# Reading a nanobody interface with RidA, edit by edit

The target is RidA from Alphaproteobacteria, an enamine deaminase of the YjgF/YER057c/UK114 family. The site is a mostly helical surface where several glutamates lie among small nonpolar side chains. The binder is a 124-residue nanobody.

Target sequence: MIRHHLKSADAQGLSAVRSSSIAVVNGTAHMTVIPPLPIRHDQTAAEQAAAIFQEIERRLESVGSSKSRIAHITIWLSHLMYFQEVTEVWNEWVDPANPPVRACAQVNLANKNLKVEMIVVADAS

Starting nanobody: EVQLLESGGGEVQPGGSLRLSCAASGFTVGESIMSWYRQAPGKQREWVSYIFRSGWTKYAESVKGRFTISRDNAKNTLYLQMSSLRAEDTAVYYCAKWPLSSSESESGGELLVWGQGTLVTVKP

Backbone model:
């Protein structure tokens, strides 16, 4: 069984991408997260990562999950120069007793100001 | 209650030096990601430097080699040593703490917790 949760508030108009904030499939939560819009040029990758982590927790709570129940996070960086600072934010944020499996790679991202995007899989059963 | 109080700003000639301080209370500086930002007149606030819990530091390209971020955990104080100052460094400088949990961010409604700022003026 699959449930889709609609994005809050701003999934409006023809320019908006129609996608779910979170989908739960057989007790497994799936999401992709970018920083809240607008994504400014002056935001650092560390700022973007911290905002993403806050949003991950908010979405997980909405389906009865938590950061201790994350199985996997894939991190896309627009440039490898951001790797260390995003890793520093990650190490401050993760549950040290329950760290997720992690992958981190450089990827051309779909917004010119976007430095970090994350894909999250978590237990929501 | 988290509080940050910046000091050490003032007027300086080009090429001069200043050391900014940020006295912190309500948390331990060495256990947080700490940062300096600045805002020049008529411009958006911009990032200057980070010091991470690990001790790793990072600088904006415009200040690299001239500014040094540091902390003194015994005094619970963050520093920014600025040297070779230029007119474009004129700004209000803010120290900032990163909330690492949603409860900290929700209580303030902001991503970062800020001090009130200290003005640095580099004469033309």
């Amino acid at each position: 069984m699959i449930r889709h949760h609609l994005k809050s508030a701003d999934a409006q108009g023809l320019s908006a991408v129609r996608s779910s904030s979170i989908a739960v499939v057989n007790g497994t939560a799936h999401m992709t997260v970018i920083p809240p819009l607008p994504i400014r040029h002056d935001q650092t990758a560390a700022e973007q990562a911290a905002a993403i982590f806050q949003e991950i927790e908010r979405r997980l709570e909405s389906v009865g999950s938590s950061k201790s129940r994350i199985a996997h996070i894939t991190i896309w960086l627009s440039h490898l120069m951001y790797f260390q600072e995003v890793t520093e934010v990650w190490n401050e944020w993760v549950d040290p007793a329950n760290p997720p499996v992690r992958a981190c790679a450089q990827v051309n991202l779909a917004n010119k100001n976007l430095k970090v995007e994350m894909i999250v899989v978590a237990d929501a059963s | 209650e988290v509080q940050l109080l910046e000091s050490g700003g003032g007027e300086v000639q080009p090429g001069g030096s200043l050391r900014l301080s940020c006295a912190a209370s309500g948390f331990t500086v060495g256990e947080s990601i700490m940062s300096w930002y600045r805002q020049a007149p008529g411009k958006q606030r911009e990032w200057v430097s980070y010091i991470f819990r690990s001790g790793w530091t990072k600088y904006a390209e415009s200040v690299k080699g001239r500014f040094t971020i540091s902390r003194d955990n015994a005094k619970n104080t963050l520093y920014l040593q600025m040297s070779s100052l230029r007119a474009e460094d004129t700004a209000v400088y803010y120290c900032a703490k990163w909330p690492l949990s949603s409860s900290e961010s929700e209580s303030g409604g902001e991503l970062l917790v800020w001090g009130q700022g200290t003005l640095v003026t580099v004469k033309p």

Residues are numbered sequentially along each chain, without an antibody numbering scheme. Every structure here, like every gain, loss or tie, is a computational estimate rather than a measurement. Each design is built on the current lead and compared with it, beginning with the starting nanobody.

## Y50M

Q: Which tag fits the predicted binding of Y50M: better, worse or tie?

A: Worse, by a large margin. The binder's Tyr50, in CDR2, hydrogen-bonds to target Thr44 and rests against Thr44 and Ala46. With methionine there, the nanobody cannot be placed reliably on the target. Methionine has neither the ring nor the hydroxyl, so either loss may be responsible. The edit is dropped.

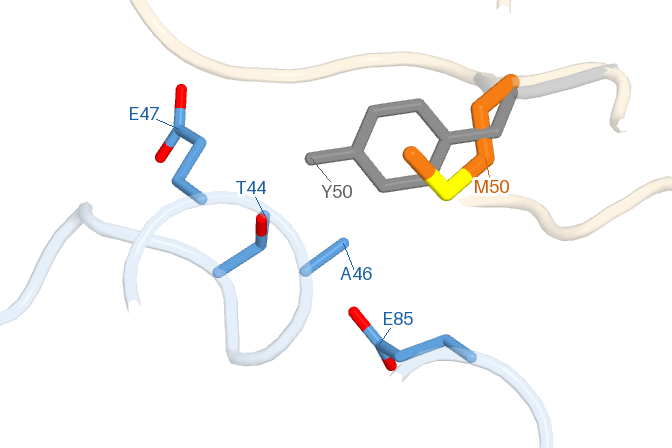
Y50M laid onto the earlier pose, with the old side chain gray, the new one orange, and target Thr44, Ala46, Glu47 and Glu85 blue. Here and below, any dashes link polar atoms that lie close in one sampled model; the discussion ignores those that don't recur across predictions.

## P99L

Q: What does P99L do to the binder's predicted affinity?

A: It raises it greatly, and this design becomes the current lead. CDR3 position 99 only grazes target Gln54, whether it holds proline or leucine. Elsewhere, the backbone of binder Glu110 gains a hydrogen bond to Gln54. Proline restricts backbone shape, so replacing it may let the loop settle more favorably.

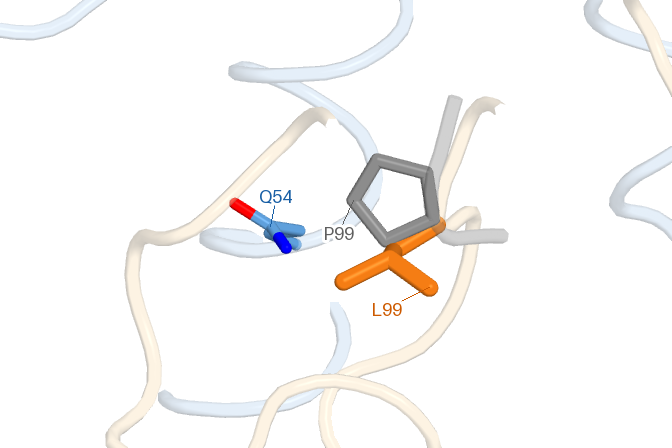
P99L beside target Gln54.

## R53H

Q: Is R53H predicted to bind better than the current lead, worse, or the same?

A: Worse. In the lead, CDR2 Arg53 lies against target Glu92. Histidine keeps that contact and adds a hydrogen bond, while the backbone of binder Leu99 gains one to target Gln54. These gains do not explain the decline. One possibility is that a mostly neutral histidine suits this acidic surface less than a positive arginine does. Arg53 stays.

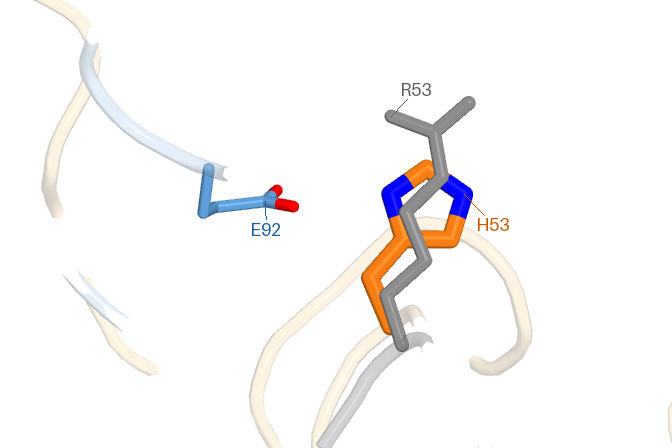
R53H beside target Glu92.

## F52R/R53Q

Q: In the model, does F52R/R53Q tighten or loosen the complex?

A: It loosens it severely and is set aside. In the lead's CDR2, Phe52 leans on target Glu88 and Arg53 on target Glu92. The edited nanobody has no dependable placement. Losing the aromatic ring, shifting the positive charge, or both could be the cause.

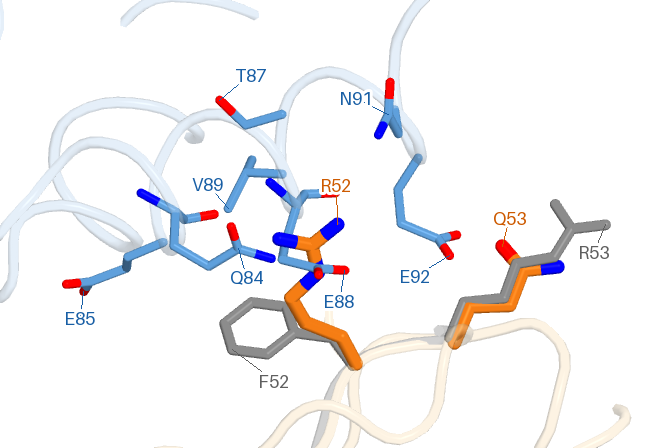
F52R/R53Q laid onto the earlier pose, with target residues including Glu85, Glu88, Val89 and Glu92.

## S102Y

Q: How is S102Y predicted to fare against the current lead?

A: About equally. CDR3 Ser102 only skims target Glu57 and Glu61. Tyrosine packs against target Glu57 and Arg58, and its backbone hydrogen-bonds to Glu57. Binder Leu99 also gains a backbone hydrogen bond to target Gln54, and binder Leu100 meets target Val89. The added contacts bring no clear benefit, so the lead is unchanged.

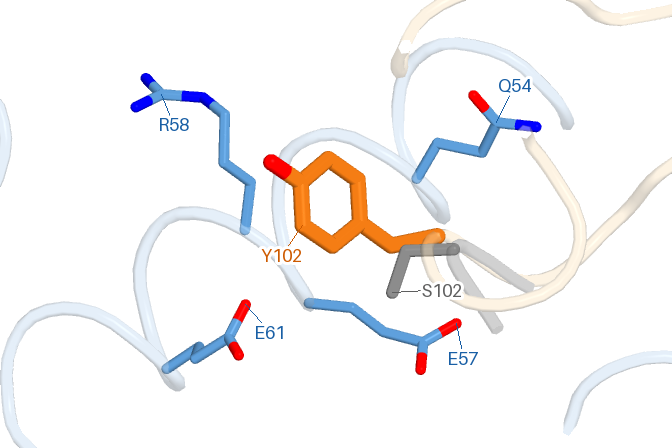
S102Y with target Gln54, Glu57, Arg58 and Glu61.

## G108E

Q: Should we expect G108E to bind worse than the current lead?

A: No, about the same. CDR3 Gly108 hardly reaches target Arg58. Glutamate forms a salt bridge with it but also sits near the negative charge of target Glu55. Attraction and repulsion may cancel, and the edit is not kept.

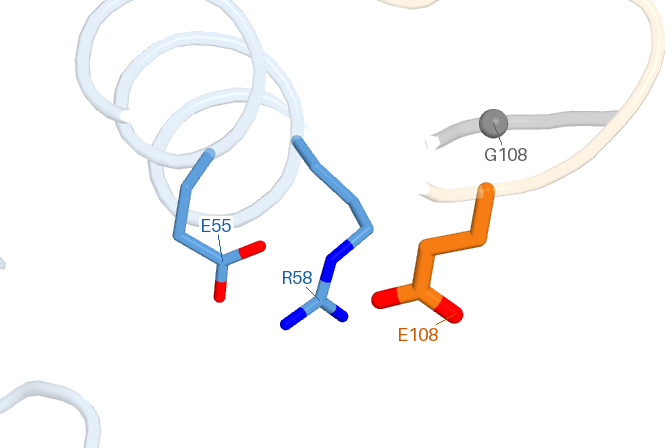
G108E with target Glu55 and Arg58, the old binder laid onto the new pose.

## R53K/E110S

Q: How would you tag R53K/E110S for predicted binding: better, worse or tie?

A: Tie. Lysine at binder position 53 makes lighter contact with target Glu92 than arginine does. In CDR3, Ser110 lacks the backbone hydrogen bond to target Gln54, while Leu100 gains contact with target Val89. Lysine preserves the positive charge, which may be why it is tolerated, although it is not tested alone. The tie also suggests that the bond from position 110 is dispensable. Neither edit carries forward.

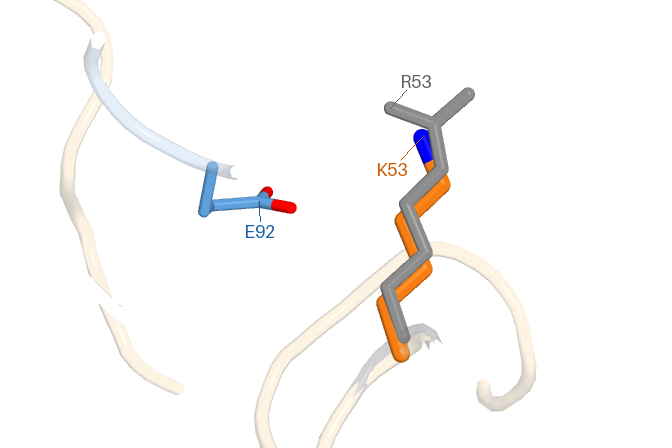
R53K beside target Glu92.

## S32T

Q: What does S32T do to computed affinity?

A: Nothing meaningful. At CDR1 position 32, serine and threonine both just brush target Glu92, so the extra methyl group seems to have little to do. The backbone hydrogen bond from binder Leu99 to target Gln54 appears again without a clear gain. Ser32 remains.

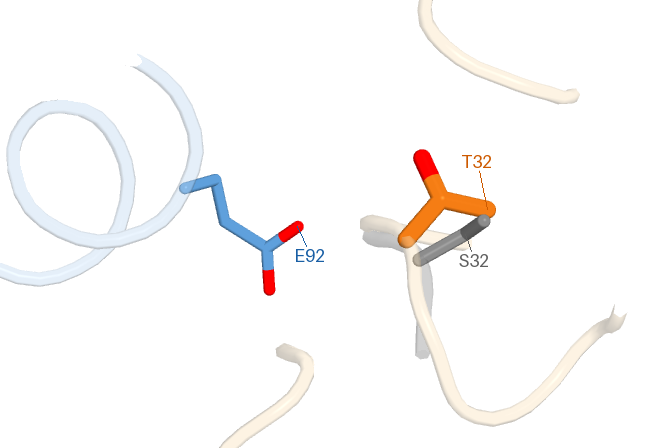
S32T beside target Glu92.

## S102P/L112F

Q: Is the predicted binding of S102P/L112F better than the current lead's, worse, or the same?

A: Better, and both CDR3 edits enter the current lead. Where Ser102 makes only glancing contact, Pro102 nestles against target Gln54, Glu57 and Arg58. Leu112 has no lasting contact, but the larger Phe112 reaches target Glu47. Binder Leu99 also gains its backbone hydrogen bond to Gln54. Proline may steady the loop, and the phenyl ring may cover the nonpolar stem of Glu47, but this design alone cannot divide the credit.

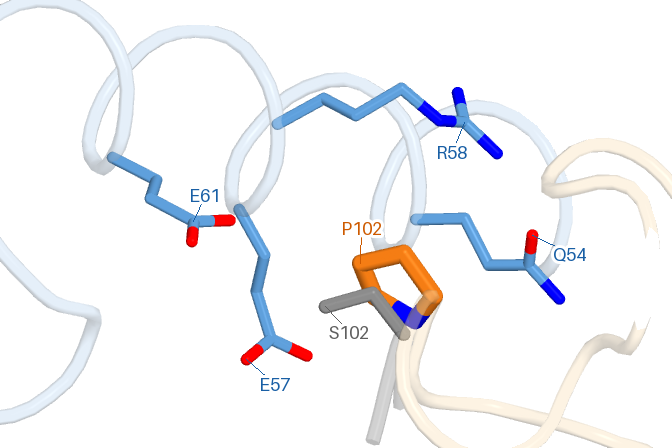
S102P with target Gln54, Glu57, Arg58 and Glu61.

## W98L

Q: Does W98L tighten or loosen the modelled complex?

A: It tightens it, and this design becomes the current lead. CDR3 Trp98 covers target Ala46, Glu47 and Ala50, whereas leucine touches only the alanines. Other contacts adjust: binder Phe52 reaches target Ala46, binder Arg53 forms a salt bridge with target Glu92, and binder Leu111 packs against Glu47 as binder Tyr37 stops doing so. A smaller nonpolar side chain may suit the alanine patch while letting its neighbors fit better.

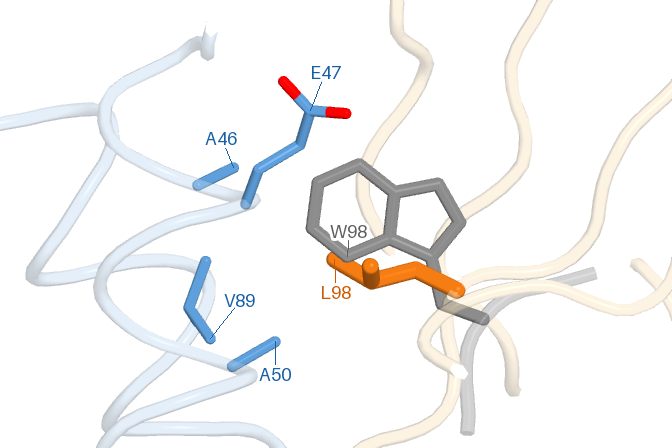
W98L with target Ala46, Glu47, Ala50 and Val89.

## Y50K/F52Y

Q: How does Y50K/F52Y fare in the predictions, compared with the current lead?

A: It fares far worse and is discarded. In the lead, binder Tyr50 engages target Thr44 and Ala46, and binder Phe52 lies against target Ala46, Glu85 and Glu88. No trustworthy bound arrangement emerges after the edits. Given Y50M, losing Tyr50 is a plausible cause, but the new hydroxyl at position 52 could also contribute.

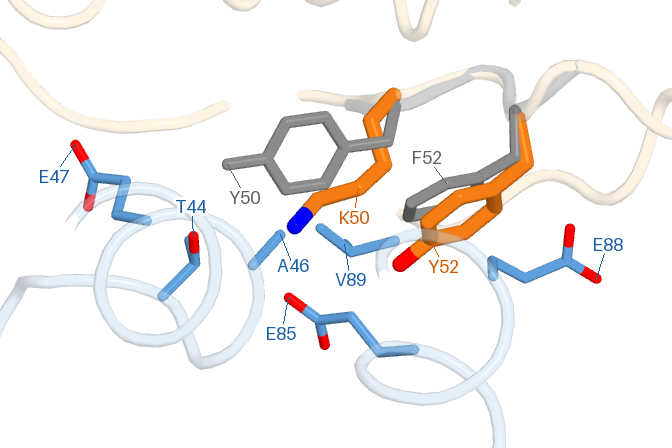
Y50K/F52Y laid onto the earlier pose, with target residues including Thr44, Ala46, Glu85 and Glu88.

## I33R

Q: Would you expect I33R to bind worse than the current lead?

A: Yes, it is predicted to be much worse. CDR1 Ile33 sits against target Val89 and Glu92, and with arginine the nanobody's position becomes uncertain. A positive charge might seem attractive near Glu92, but a long, charged side chain is probably a poor substitute for compact nonpolar packing on Val89. Ile33 stays.

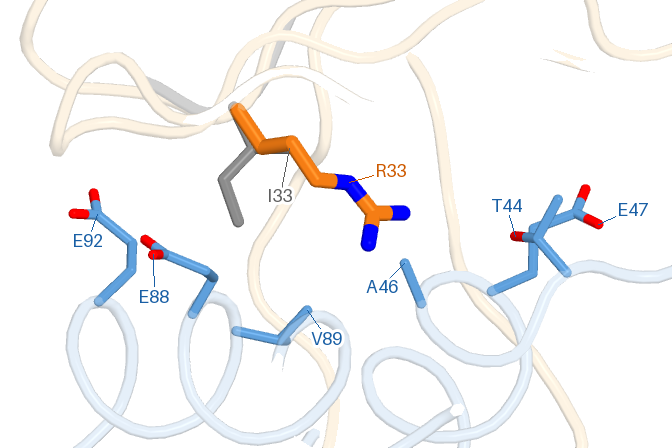
I33R laid onto the earlier pose, with target residues including Ala46, Glu88, Val89 and Glu92.

## S101E

Q: Better, worse or tie: which describes the predicted binding of S101E?

A: Tie. CDR3 Ser101 makes faint contact with target Gln54 and Glu57. Glutamate gains a salt bridge to target Lys67 but approaches the like charge of Glu57. As with G108E, the effects may offset each other, and the lead stands.

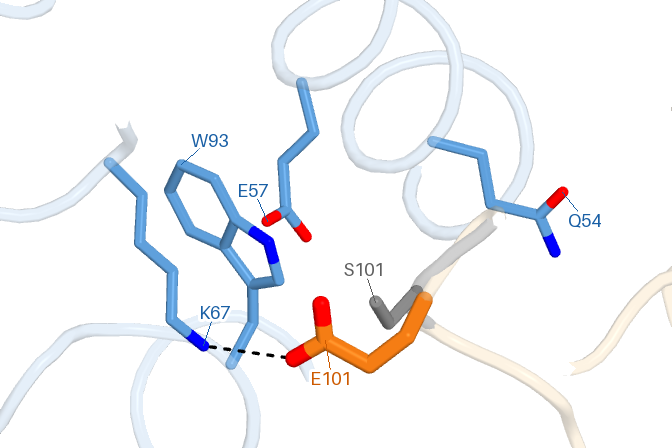
S101E with target Gln54, Glu57, Lys67 and Trp93.

## E31R/W56Y

Q: What does E31R/W56Y do to predicted affinity?

A: Predicted affinity holds steady. CDR1 position 31 only grazes target Glu92 with either charge. In CDR2, Trp56 spans target Gln84, Glu85 and Glu88, and tyrosine keeps Gln84 and Glu88. A smaller aromatic ring appears adequate, at least in this pairing. Neither edit is kept.

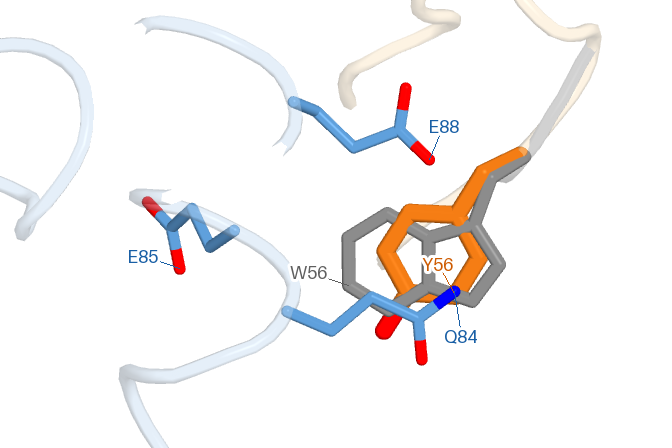
W56Y with target Gln84, Glu85 and Glu88.

## S32R/K58R

Q: Is S32R/K58R computed to bind better than the current lead, worse, or the same?

A: The same. Binder position 32 stays at the fringe of target Glu92, and arginine at CDR2 position 58 preserves lysine's salt bridge to target Glu85. The backbone of binder Ile33 gains a hydrogen bond to Glu92, while binder Arg53 loses its salt bridge there and binder Phe52 leaves target Ala46. The exchanges seem to balance, and the lead is unchanged.

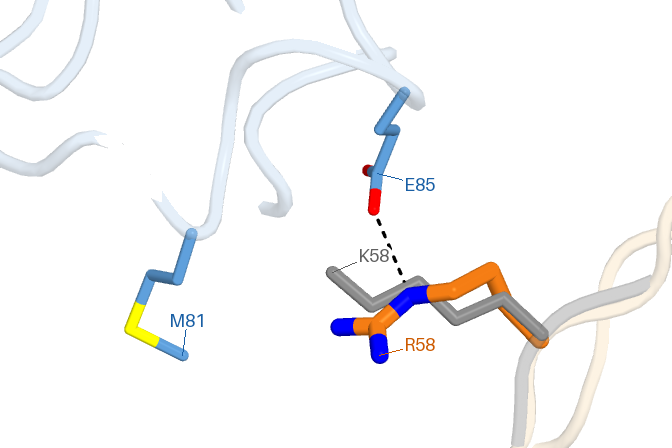
K58R with target Met81 and Glu85.

## P102S

Q: In the model, does P102S tighten or loosen the complex?

A: Neither, so Pro102 stays. Serine keeps the packing on target Gln54 and trades that on target Glu57 and Arg58 for backbone and side-chain hydrogen bonds to Glu57. Binder Phe52 also loses contact with target Ala46. Since restoring serine has no clear cost while Phe112 is present, L112F probably supplies most of the gain from S102P/L112F.

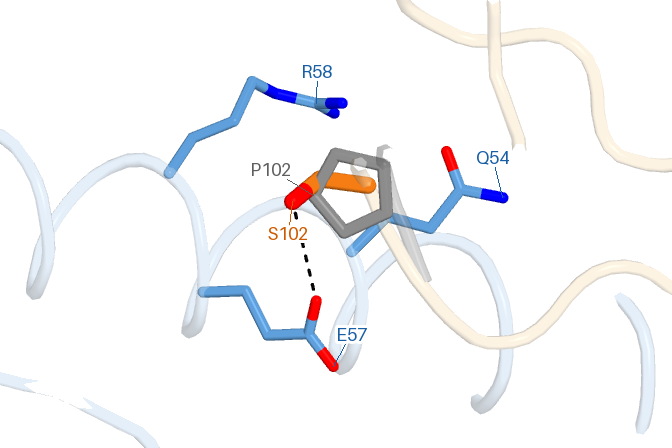
P102S with target Gln54, Glu57 and Arg58.

## W98L/P99L/S102P/L112F

The best design overall carries these four CDR3 edits. It is predicted to bind far better than the starting nanobody, and its interface is modelled with confidence.

Final nanobody: EVQLLESGGGEVQPGGSLRLSCAASGFTVGESIMSWYRQAPGKQREWVSYIFRSGWTKYAESVKGRFTISRDNAKNTLYLQMSSLRAEDTAVYYCAKLLLSPSESESGGELFVWGQGTLVTVKP

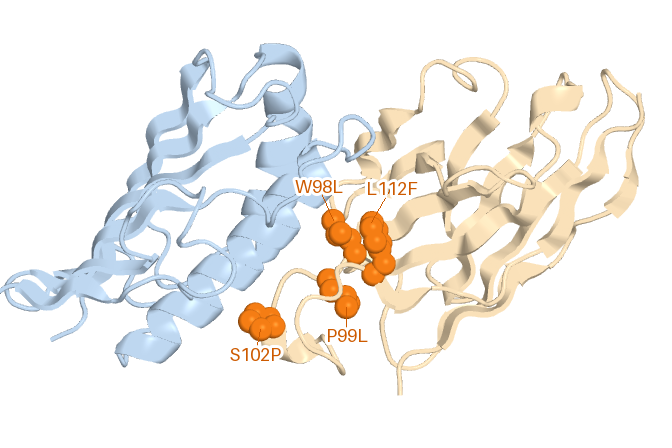
The whole final complex, with the target pale blue, the binder pale orange, and side chains that differ from the start as orange spheres.

## What this target wants from a binder

The predictions favor a nonpolar and aromatic core: binder Ile33 against target Val89, Tyr50 against target Thr44 and Ala46, and probably Phe52, which is changed only alongside other edits. Around it, they are consistent with positive side chains at binder positions 53 and 58, facing target Glu92 and Glu85, and an aromatic ring at 56. Binder Tyr37, Trp47, Ser54, Leu100 and Leu111 also contact the target, but no design tests them.

In CDR3, the predictions favor leucine over tryptophan at 98, leucine over proline at 99, and probably phenylalanine at 112, against target Glu47. Binder positions 31, 32, 101, 102, 108 and 110 tolerate the substitutions tried, and glutamates placed between opposite target charges bring no clear gain.

The predictions argue against replacing binder Tyr50, putting arginine at 33 or histidine at 53, and combining F52R with R53Q. Acidic as this site is, every design that swaps Ile33, Tyr50 or Phe52 for a positive side chain is predicted to bind far worse.